Q: The target is a bacterial SnoaL-like domain-containing protein.

Target sequence: MSTEQLMQRFAAALETDISILKELCSENCKLWHSNDNVWMEQRPALEAFMVAQQAGMIPKFDEVRTMATANGFLAQTSLTMPKIGKIHALQLMTVKDGRISSIEEYIGPEMDLAARLAEA

Starting minibinder sequence: MEEIKEKVEKKGDEFLKKFYNLIVKFKERVDPKKKKDYVRYFLSIMKGDFLEAAKDDPEAYEILMELFDELEKFKE

Computed backbone of the complex, before any changes:
Amino acid sequence: MSTEQLMQRFAAALETDISILKELCSENCKLWHSNDNVWMEQRPALEAFMVAQQAGMIPKFDEVRTMATANGFLAQTSLTMPKIGKIHALQLMTVKDGRISSIEEYIGPEMDLAARLAEA
Amino acid sequence: MEEIKEKVEKKGDEFLKKFYNLIVKFKERVDPKKKKDYVRYFLSIMKGDFLEAAKDDPEAYEILMELFDELEKFKE
Repeated sequence: MSTEQLMQRFAAALETDISILKELCSENCKLWHSNDNVWMEQRPALEAFMVAQQAGMIPKFDEVRTMATANGFLAQTSLTMPKIGKIHALQLMTVKDGRISSIEEYIGPEMDLAARLAEA
Repeated sequence: MEEIKEKVEKKGDEFLKKFYNLIVKFKERVDPKKKKDYVRYFLSIMKGDFLEAAKDDPEAYEILMELFDELEKFKE
């Protein structure tokens, strides 16, 4: 699968059915998050994410934009969590042999920084 | 779990019901040995903010603490 096809299917999966990532990602795909600087297996994380979505704790993504890179593609995404608000993410996908082999995810909550500094 | 379920239902908060349902589904569907990484991630981004959002509702705060305690059992 070409990187362009992977980008299109990745965006569609996030908009419709996240389980499609099982087909797009290699079985040994690794996942990293900026929050704790920890690498984990992508497949179990995806399964847990799907369970959380089915339970209603994680909504569908608000926005998904992709951009090709030299070694794969980048996705700019966001979703609005109940009670805590919008979370923005930048996901860097490495593509190998027509599949996503790693995902590095930088996550940040949306916040009004000026308001927070005024309260301090 | 049965005691928490009653508290959640009595409170009637839709978010607490969804959180309770998440814990039930995790117990049913996800390999305990693999839940640890996702729970660690979830706690790192959510626990503090959810507790802060509930700080002015002591009943909701207490129920939420109990739900997070149940979720933390999956780290082991």

All structures and binding outcomes here are computed predictions, not measurements.

What happens with K25E and A53D? Binder Lys25 rests against target Val51 and Ala55, while binder Ala53 only grazes target Lys83.

A: The pair is predicted to be neutral, so the starting design remains the parent sequence, the best so far on which each variant is built. Glu25 keeps Val51 but loses Ala55. Asp53 forms a salt bridge with target Lys83 while binder Asp13 loses its own, so one charge pair may simply substitute for another.

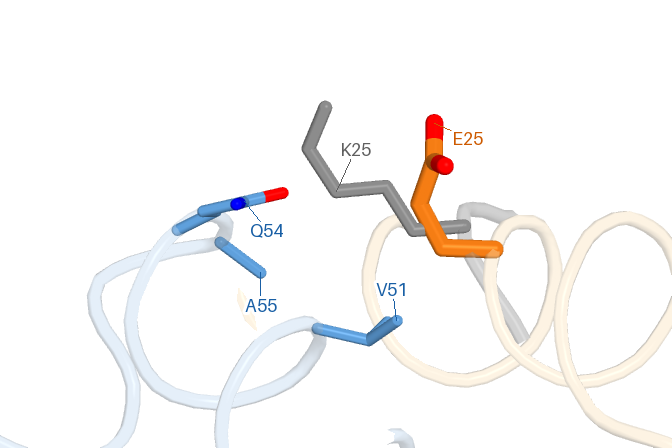
K25E beside target Val51, Gln54 and Ala55, with the old side chain in gray, the new one in orange and target residues in blue. Dashes in these pictures mark polar contacts in a single prediction; the text counts only contacts that most of the models share.

Q: What about L22R with Y41E? Binder Leu22, in helix 2, touches target Val51, Ala52, Ala55 and Met57, and binder Tyr41, in helix 3, meets target His33 and Ile107.

A: Predicted affinity decreases sharply, and neither replacement is kept. The variant cannot be placed reliably on the target, so its contacts are unknown. Both replacements put charge against largely nonpolar surfaces, where shedding water is probably costly.

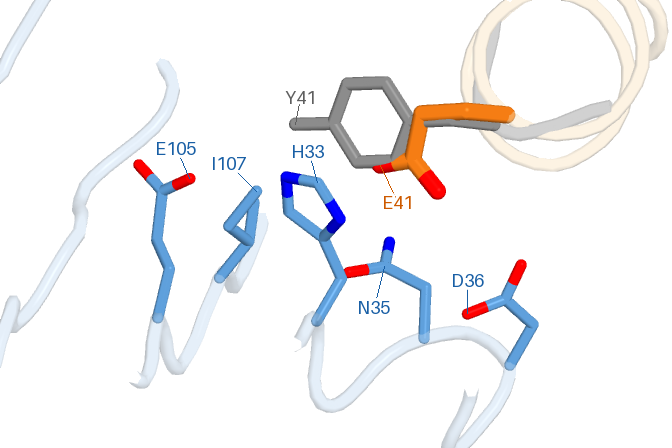
Y41E laid onto the parent's pose, near target His33, Asn35, Glu105 and Ile107.

Q: Binder Ser44, in helix 3, just brushes target Asn35. How does S44R fare?

A: It is expected to be a weaker binder and is dropped. No dependable bound arrangement emerges, but arginine may be too large for the space beside this target loop.

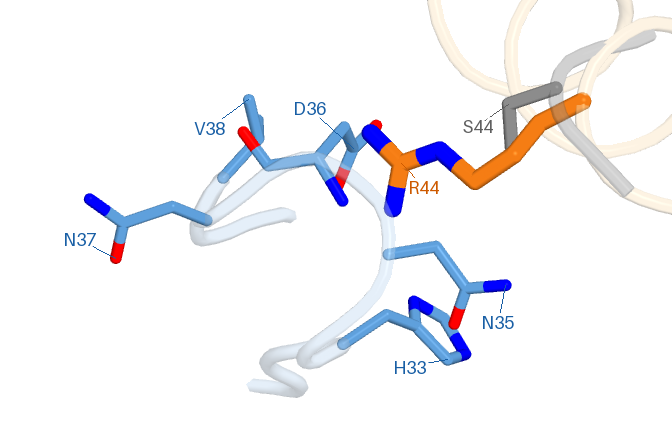
S44R laid onto the parent's pose, near target Asn35, Asp36 and Asn37.

Q: And F15L? Binder Phe15, in helix 2, lies against target loop residues Met57, Pro82 and Lys83.

A: This replacement is predicted to be damaging, and the parent sequence stands. The variant's placement is uncertain. Leucine is still hydrophobic, which suggests that the site needs the reach or flat face of the ring.

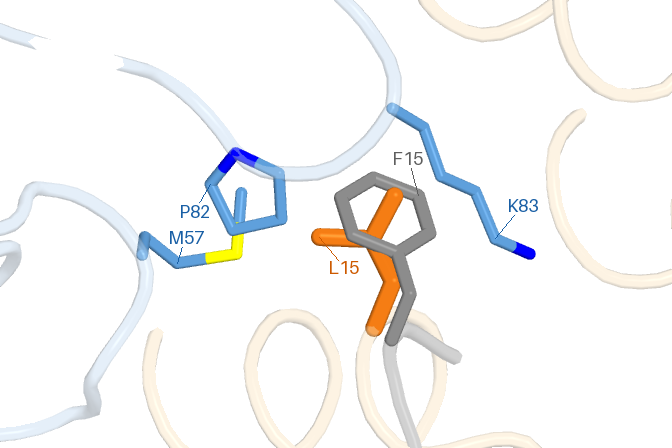
F15L with target Met57, Pro82 and Lys83.

Q: Suppose that same phenylalanine changes through F15T, together with K18A. Binder Lys18 contacts target Gly56 and Met57.

A: The combination is predicted to be strongly deleterious and is discarded. There is no trustworthy pose to read contacts from. Shortening both side chains plausibly leaves target Met57 poorly covered, though their separate costs are unknown.

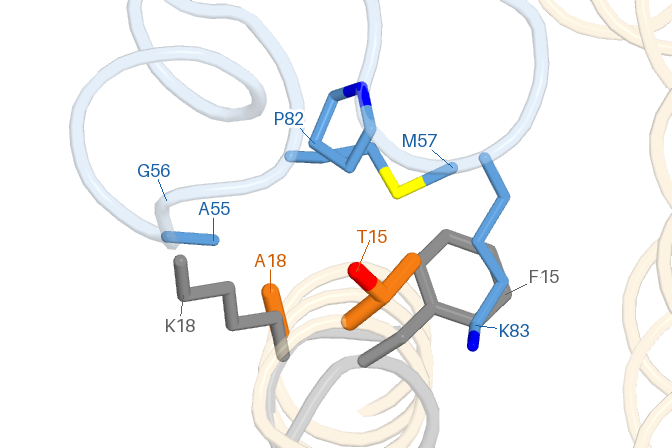
F15T and K18A with target Gly56, Met57, Pro82 and Lys83.

Q: What do K18R and F19L do? Binder Lys18 lies along target Gly56 and Met57, and binder Phe19 also touches that methionine.

A: They are predicted to be tolerated, with no clear gain, so the parent sequence is unchanged. Arg18 keeps both contacts and hydrogen-bonds to the Gly56 backbone, and Leu19 still reaches Met57. Binder Phe15 loses target Pro82, so small gains and losses may cancel.

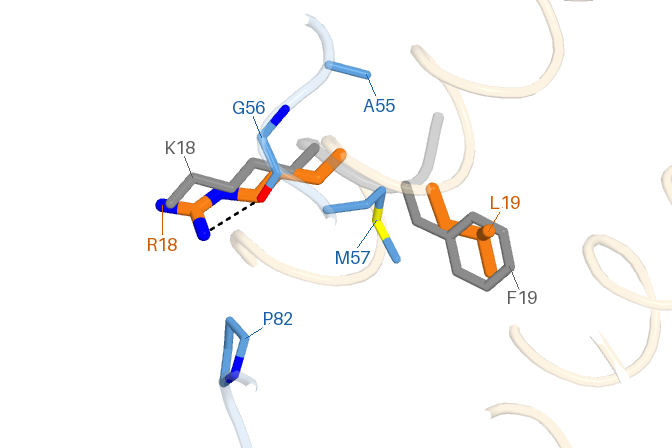
K18R and F19L with target Gly56, Met57 and Pro82.

Q: How about F19I with Y38D? Binder Phe19 meets target Met57, while binder Tyr38, in helix 3, covers Ala45, Ala48 and Phe49 on a target helix.

A: A much weaker binder is expected, and the variant is set aside. Its binding geometry is unresolved. Trading an aromatic ring for a short, charged aspartate on a nonpolar patch is the likelier cause, since position 19 accepts leucine alongside K18R, but isoleucine could also contribute.

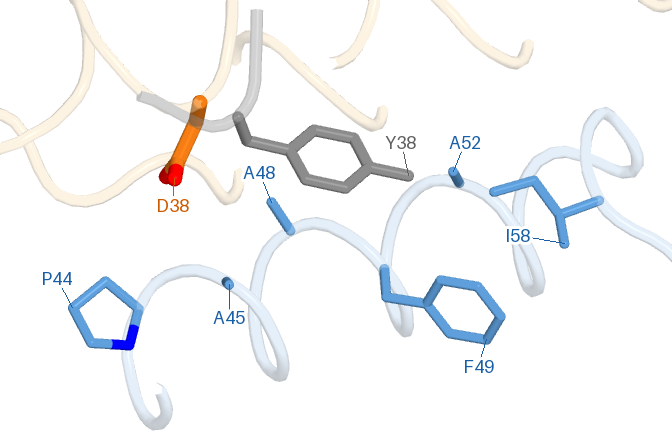
Y38D laid onto the parent's pose, near target Ala45, Ala48 and Phe49.

Q: In helix 2, binder Asn21 hardly reaches target Ala55, and binder Lys25 contacts target Val51 and Ala55. What follows from N21K and K25L?

A: Predicted affinity increases, and this variant becomes the parent sequence. Lys21 settles against Ala55, while Leu25 spans target Val51, Gln54 and Ala55. Elsewhere, binder Phe50 gains target Met57, and binder Asp13 loses its salt bridge to target Lys83. Leucine and the hydrocarbon stem of lysine probably cover this target helix better, though neither can be credited alone.

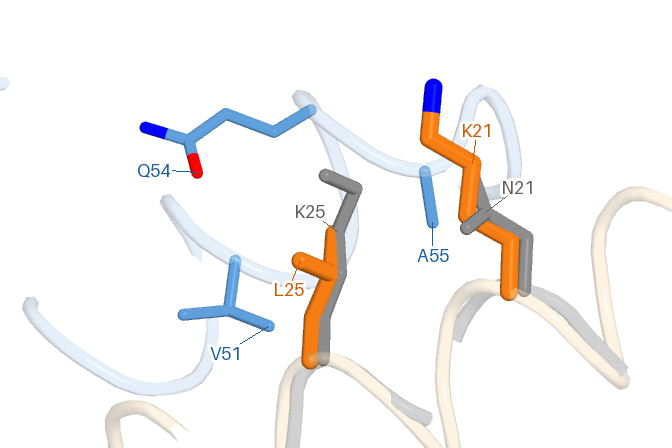
K25L and N21K with target Val51, Gln54 and Ala55.

Q: In helix 3, binder Ile45 touches target Asn35, and binder Met46 touches target Met81 and Ile84. What about I45Q and M46F?

A: Together they are predicted to be highly advantageous, and both enter the parent sequence. Gln45 hydrogen-bonds to Asn35 and reaches target Ile107. Phe46 retains Met81 and Ile84 and adds target Ile87, although binder Leu22 loses target Val51. The gain may come from giving a polar residue an amide partner, from filling out the hydrophobic strand surface with a ring, or from both.

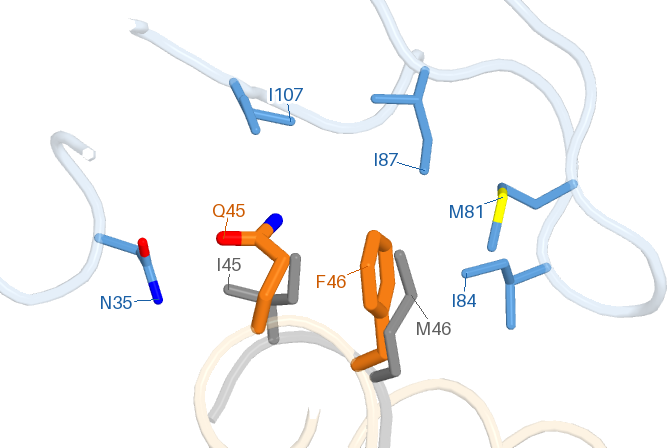
M46F and I45Q with target Asn35, Met81, Ile84, Ile87 and Ile107.

Q: What is the effect of K34V and Y41Q? Binder Lys34, in a loop, meets target Pro44, and binder Tyr41 now contacts target His33, Asn35 and Ile107.

A: The pair is predicted to be deleterious and is not carried forward. Val34 keeps Pro44. Gln41 keeps His33 and hydrogen-bonds to Asn35 but loses Ile107, while binder Gln45 loses its own bond to Asn35. Binder Phe50 gains target Met81. The variant seems to give up aromatic packing merely to relocate a hydrogen bond, though K34V may share the blame.

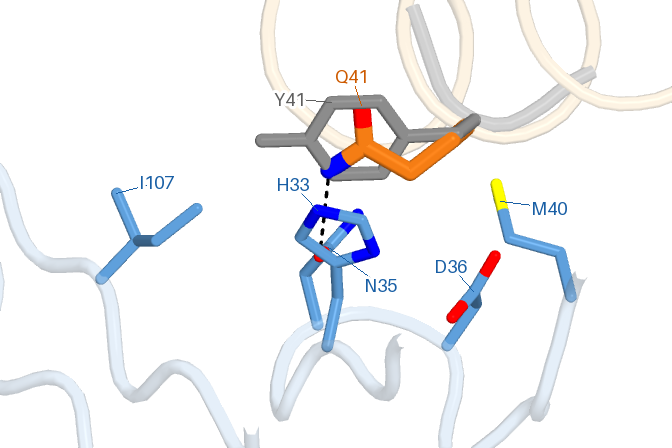
Y41Q with target His33, Asn35 and Ile107.

Q: Binder Phe26 sits against target Ala48 and Val51, and binder Arg29, in a loop, hydrogen-bonds to target Gln54. How do F26V and R29N fare?

A: Predicted affinity decreases greatly, so the parent sequence stays. Val26 scarcely reaches Val51, and Asn29 has no lasting target contact. Binder Val30, Asp37 and Tyr38 lose target Val51, Met40 and Ala45, respectively, despite new salt bridges elsewhere. Losing the ring may unsettle the surrounding packing, but this variant does not isolate that effect.

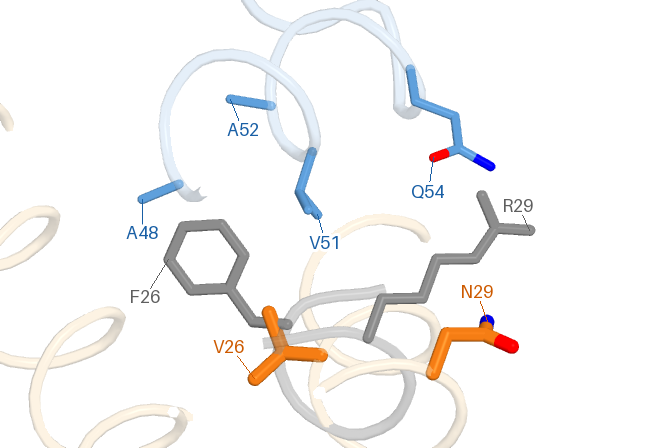
F26V and R29N with target Ala48, Val51 and Gln54.

Q: And S44L with A53M? In the current parent sequence, binder Ser44 hydrogen-bonds to target Asn35, and binder Ala53 rests on target Lys83.

A: This variant is expected to be a weaker binder and is not kept. Leu44 loses the hydrogen bond and only skims target Asp36, while Met53 stays on Lys83. Binder Gln45 and Phe50 also lose packing against Asn35 and Lys83, respectively. Taken with S44R, this suggests that position 44 suits a small polar residue.

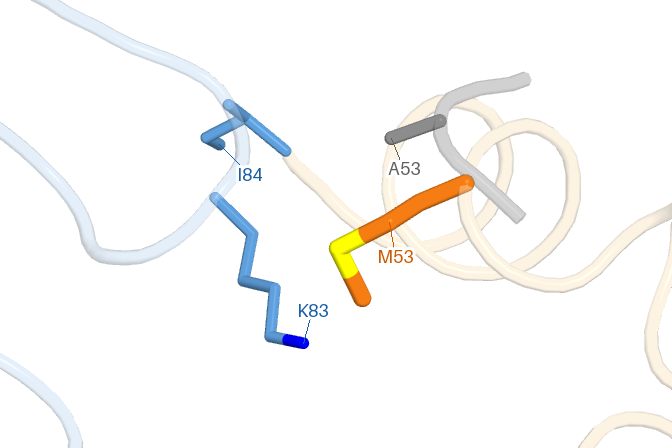
A53M with target Lys83 and Ile84.

Q: What about F46Y and F50M? Binder Phe46 covers target Met81, Ile84 and Ile87, and binder Phe50 touches target Met57, Lys83 and Ile84.

A: Predicted affinity is about the same, and the parent sequence keeps both phenylalanines. Tyr46 holds the same partners, whereas Met50 retains only Ile84, and contacts shift around the target helix bearing Val51. Preserving a ring at 46 and a hydrophobic side chain at 50 may be enough.

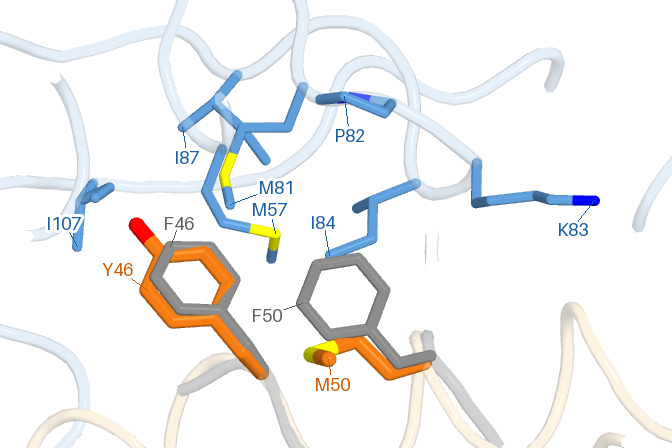
F46Y and F50M with target Met57, Met81, Lys83, Ile84 and Ile87.

Q: Binder Glu52, in helix 3, has no persistent contact with the target. What does E52L do?

A: It is predicted to be neutral and is not adopted. Leu52 makes no stable contact either, which probably explains the indifference.

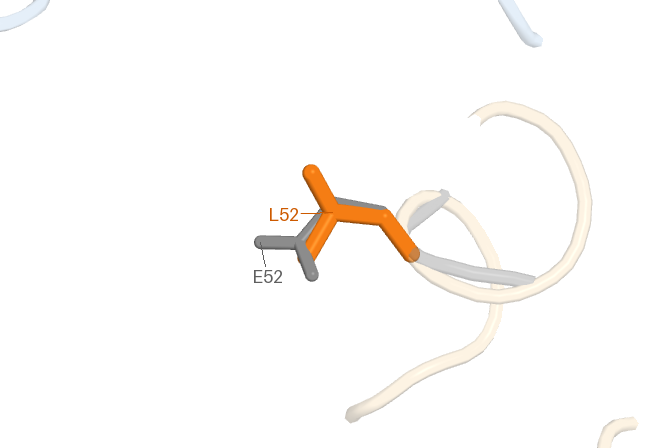
E52L, with no target residue close enough to be drawn.

Q: What happens with R29E alone, at the binder arginine that hydrogen-bonds to target Gln54?

A: It is predicted to be strongly beneficial and joins the parent sequence. Glu29 has no steady partner on the target, so its own contacts do not explain the result. Elsewhere, binder Lys21 hydrogen-bonds to the Gln54 backbone, binder Asp13 regains its salt bridge with target Lys83, and binder Leu22 regains target Val51 as binder Val30 loses it. The charge reversal may help helix 2 seat better. Since the arginine is dispensable, F26V also looks the likelier source of the loss seen with R29N.

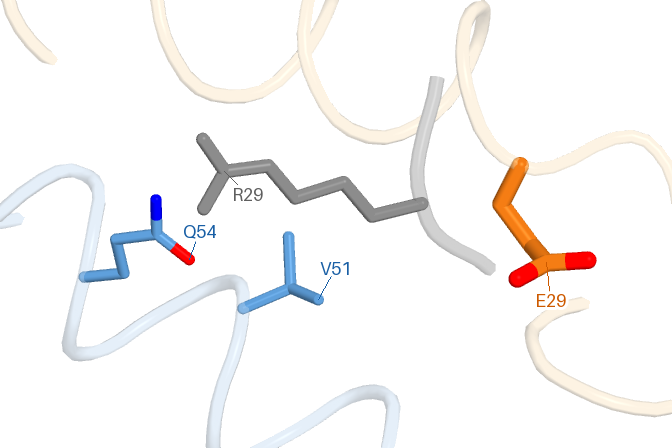
R29E with target Val51 and Gln54.

Q: How do F15M and K18V fare? Binder Phe15 contacts target Met57, Pro82 and Lys83, and binder Lys18 now touches only target Gly56.

A: They are predicted to be severely damaging, and the parent sequence is retained. Met15 holds only Lys83, although Val18 touches target Ala55, Gly56 and Met57. Binder Lys21 loses its bond to target Gln54, and binder Phe50 loses Lys83. As with leucine and threonine at position 15, the missing ring is a plausible cause, though valine may add to the cost.

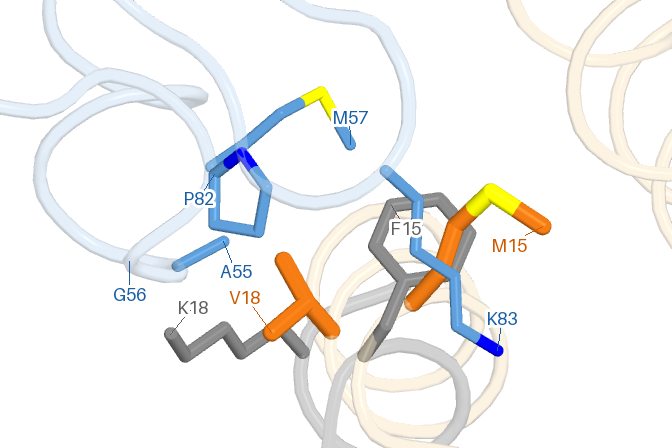
K18V and F15M with target Ala55, Gly56, Met57, Pro82 and Lys83.

Q: Which design is best overall?

A: The one carrying N21K, K25L, R29E, I45Q and M46F, which is expected to be a much stronger binder than the starting design.

Its sequence: MEEIKEKVEKKGDEFLKKFYKLIVLFKEEVDPKKKKDYVRYFLSQFKGDFLEAAKDDPEAYEILMELFDELEKFKE

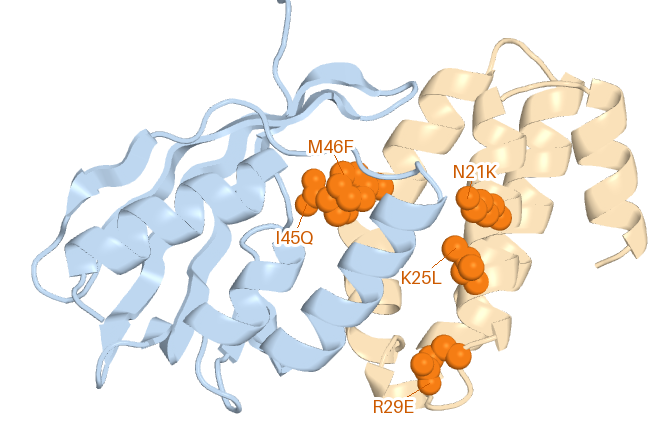
The whole final complex, with the target in pale blue, the binder in pale orange and side chains that differ from the start as orange spheres.

Q: What does this target want from a binder?

A: The predictions favor broad hydrophobic coverage from binder helices 2 and 3, rich in aromatic rings. Binder Phe15 spans the target loops at Met57 and Pro82. Binder Leu22, Leu25, Phe26 and Tyr38 cover the target helix from Ala45 to Ala55. On the target's strands, His33 and Ile107 take binder Tyr41, while Met81, Ile84 and Ile87 take phenylalanine or tyrosine at binder position 46. Among these, only Phe15 is supported by a single replacement; the rest are inferred from pairs.

Around target Asn35, the predictions favor polar partners, namely binder Gln45 and a small Ser44. They also favor glutamate over arginine at binder position 29, and Lys21 alongside Leu25. Binder positions 18, 19 and 50 appear to accept conservative changes, and 52 accepts leucine.

The changes to avoid, by these predictions, are removing the binder's rings at 15, 26, 38 or 41, putting charge at 22, 38 or 41, and adding bulk at 44.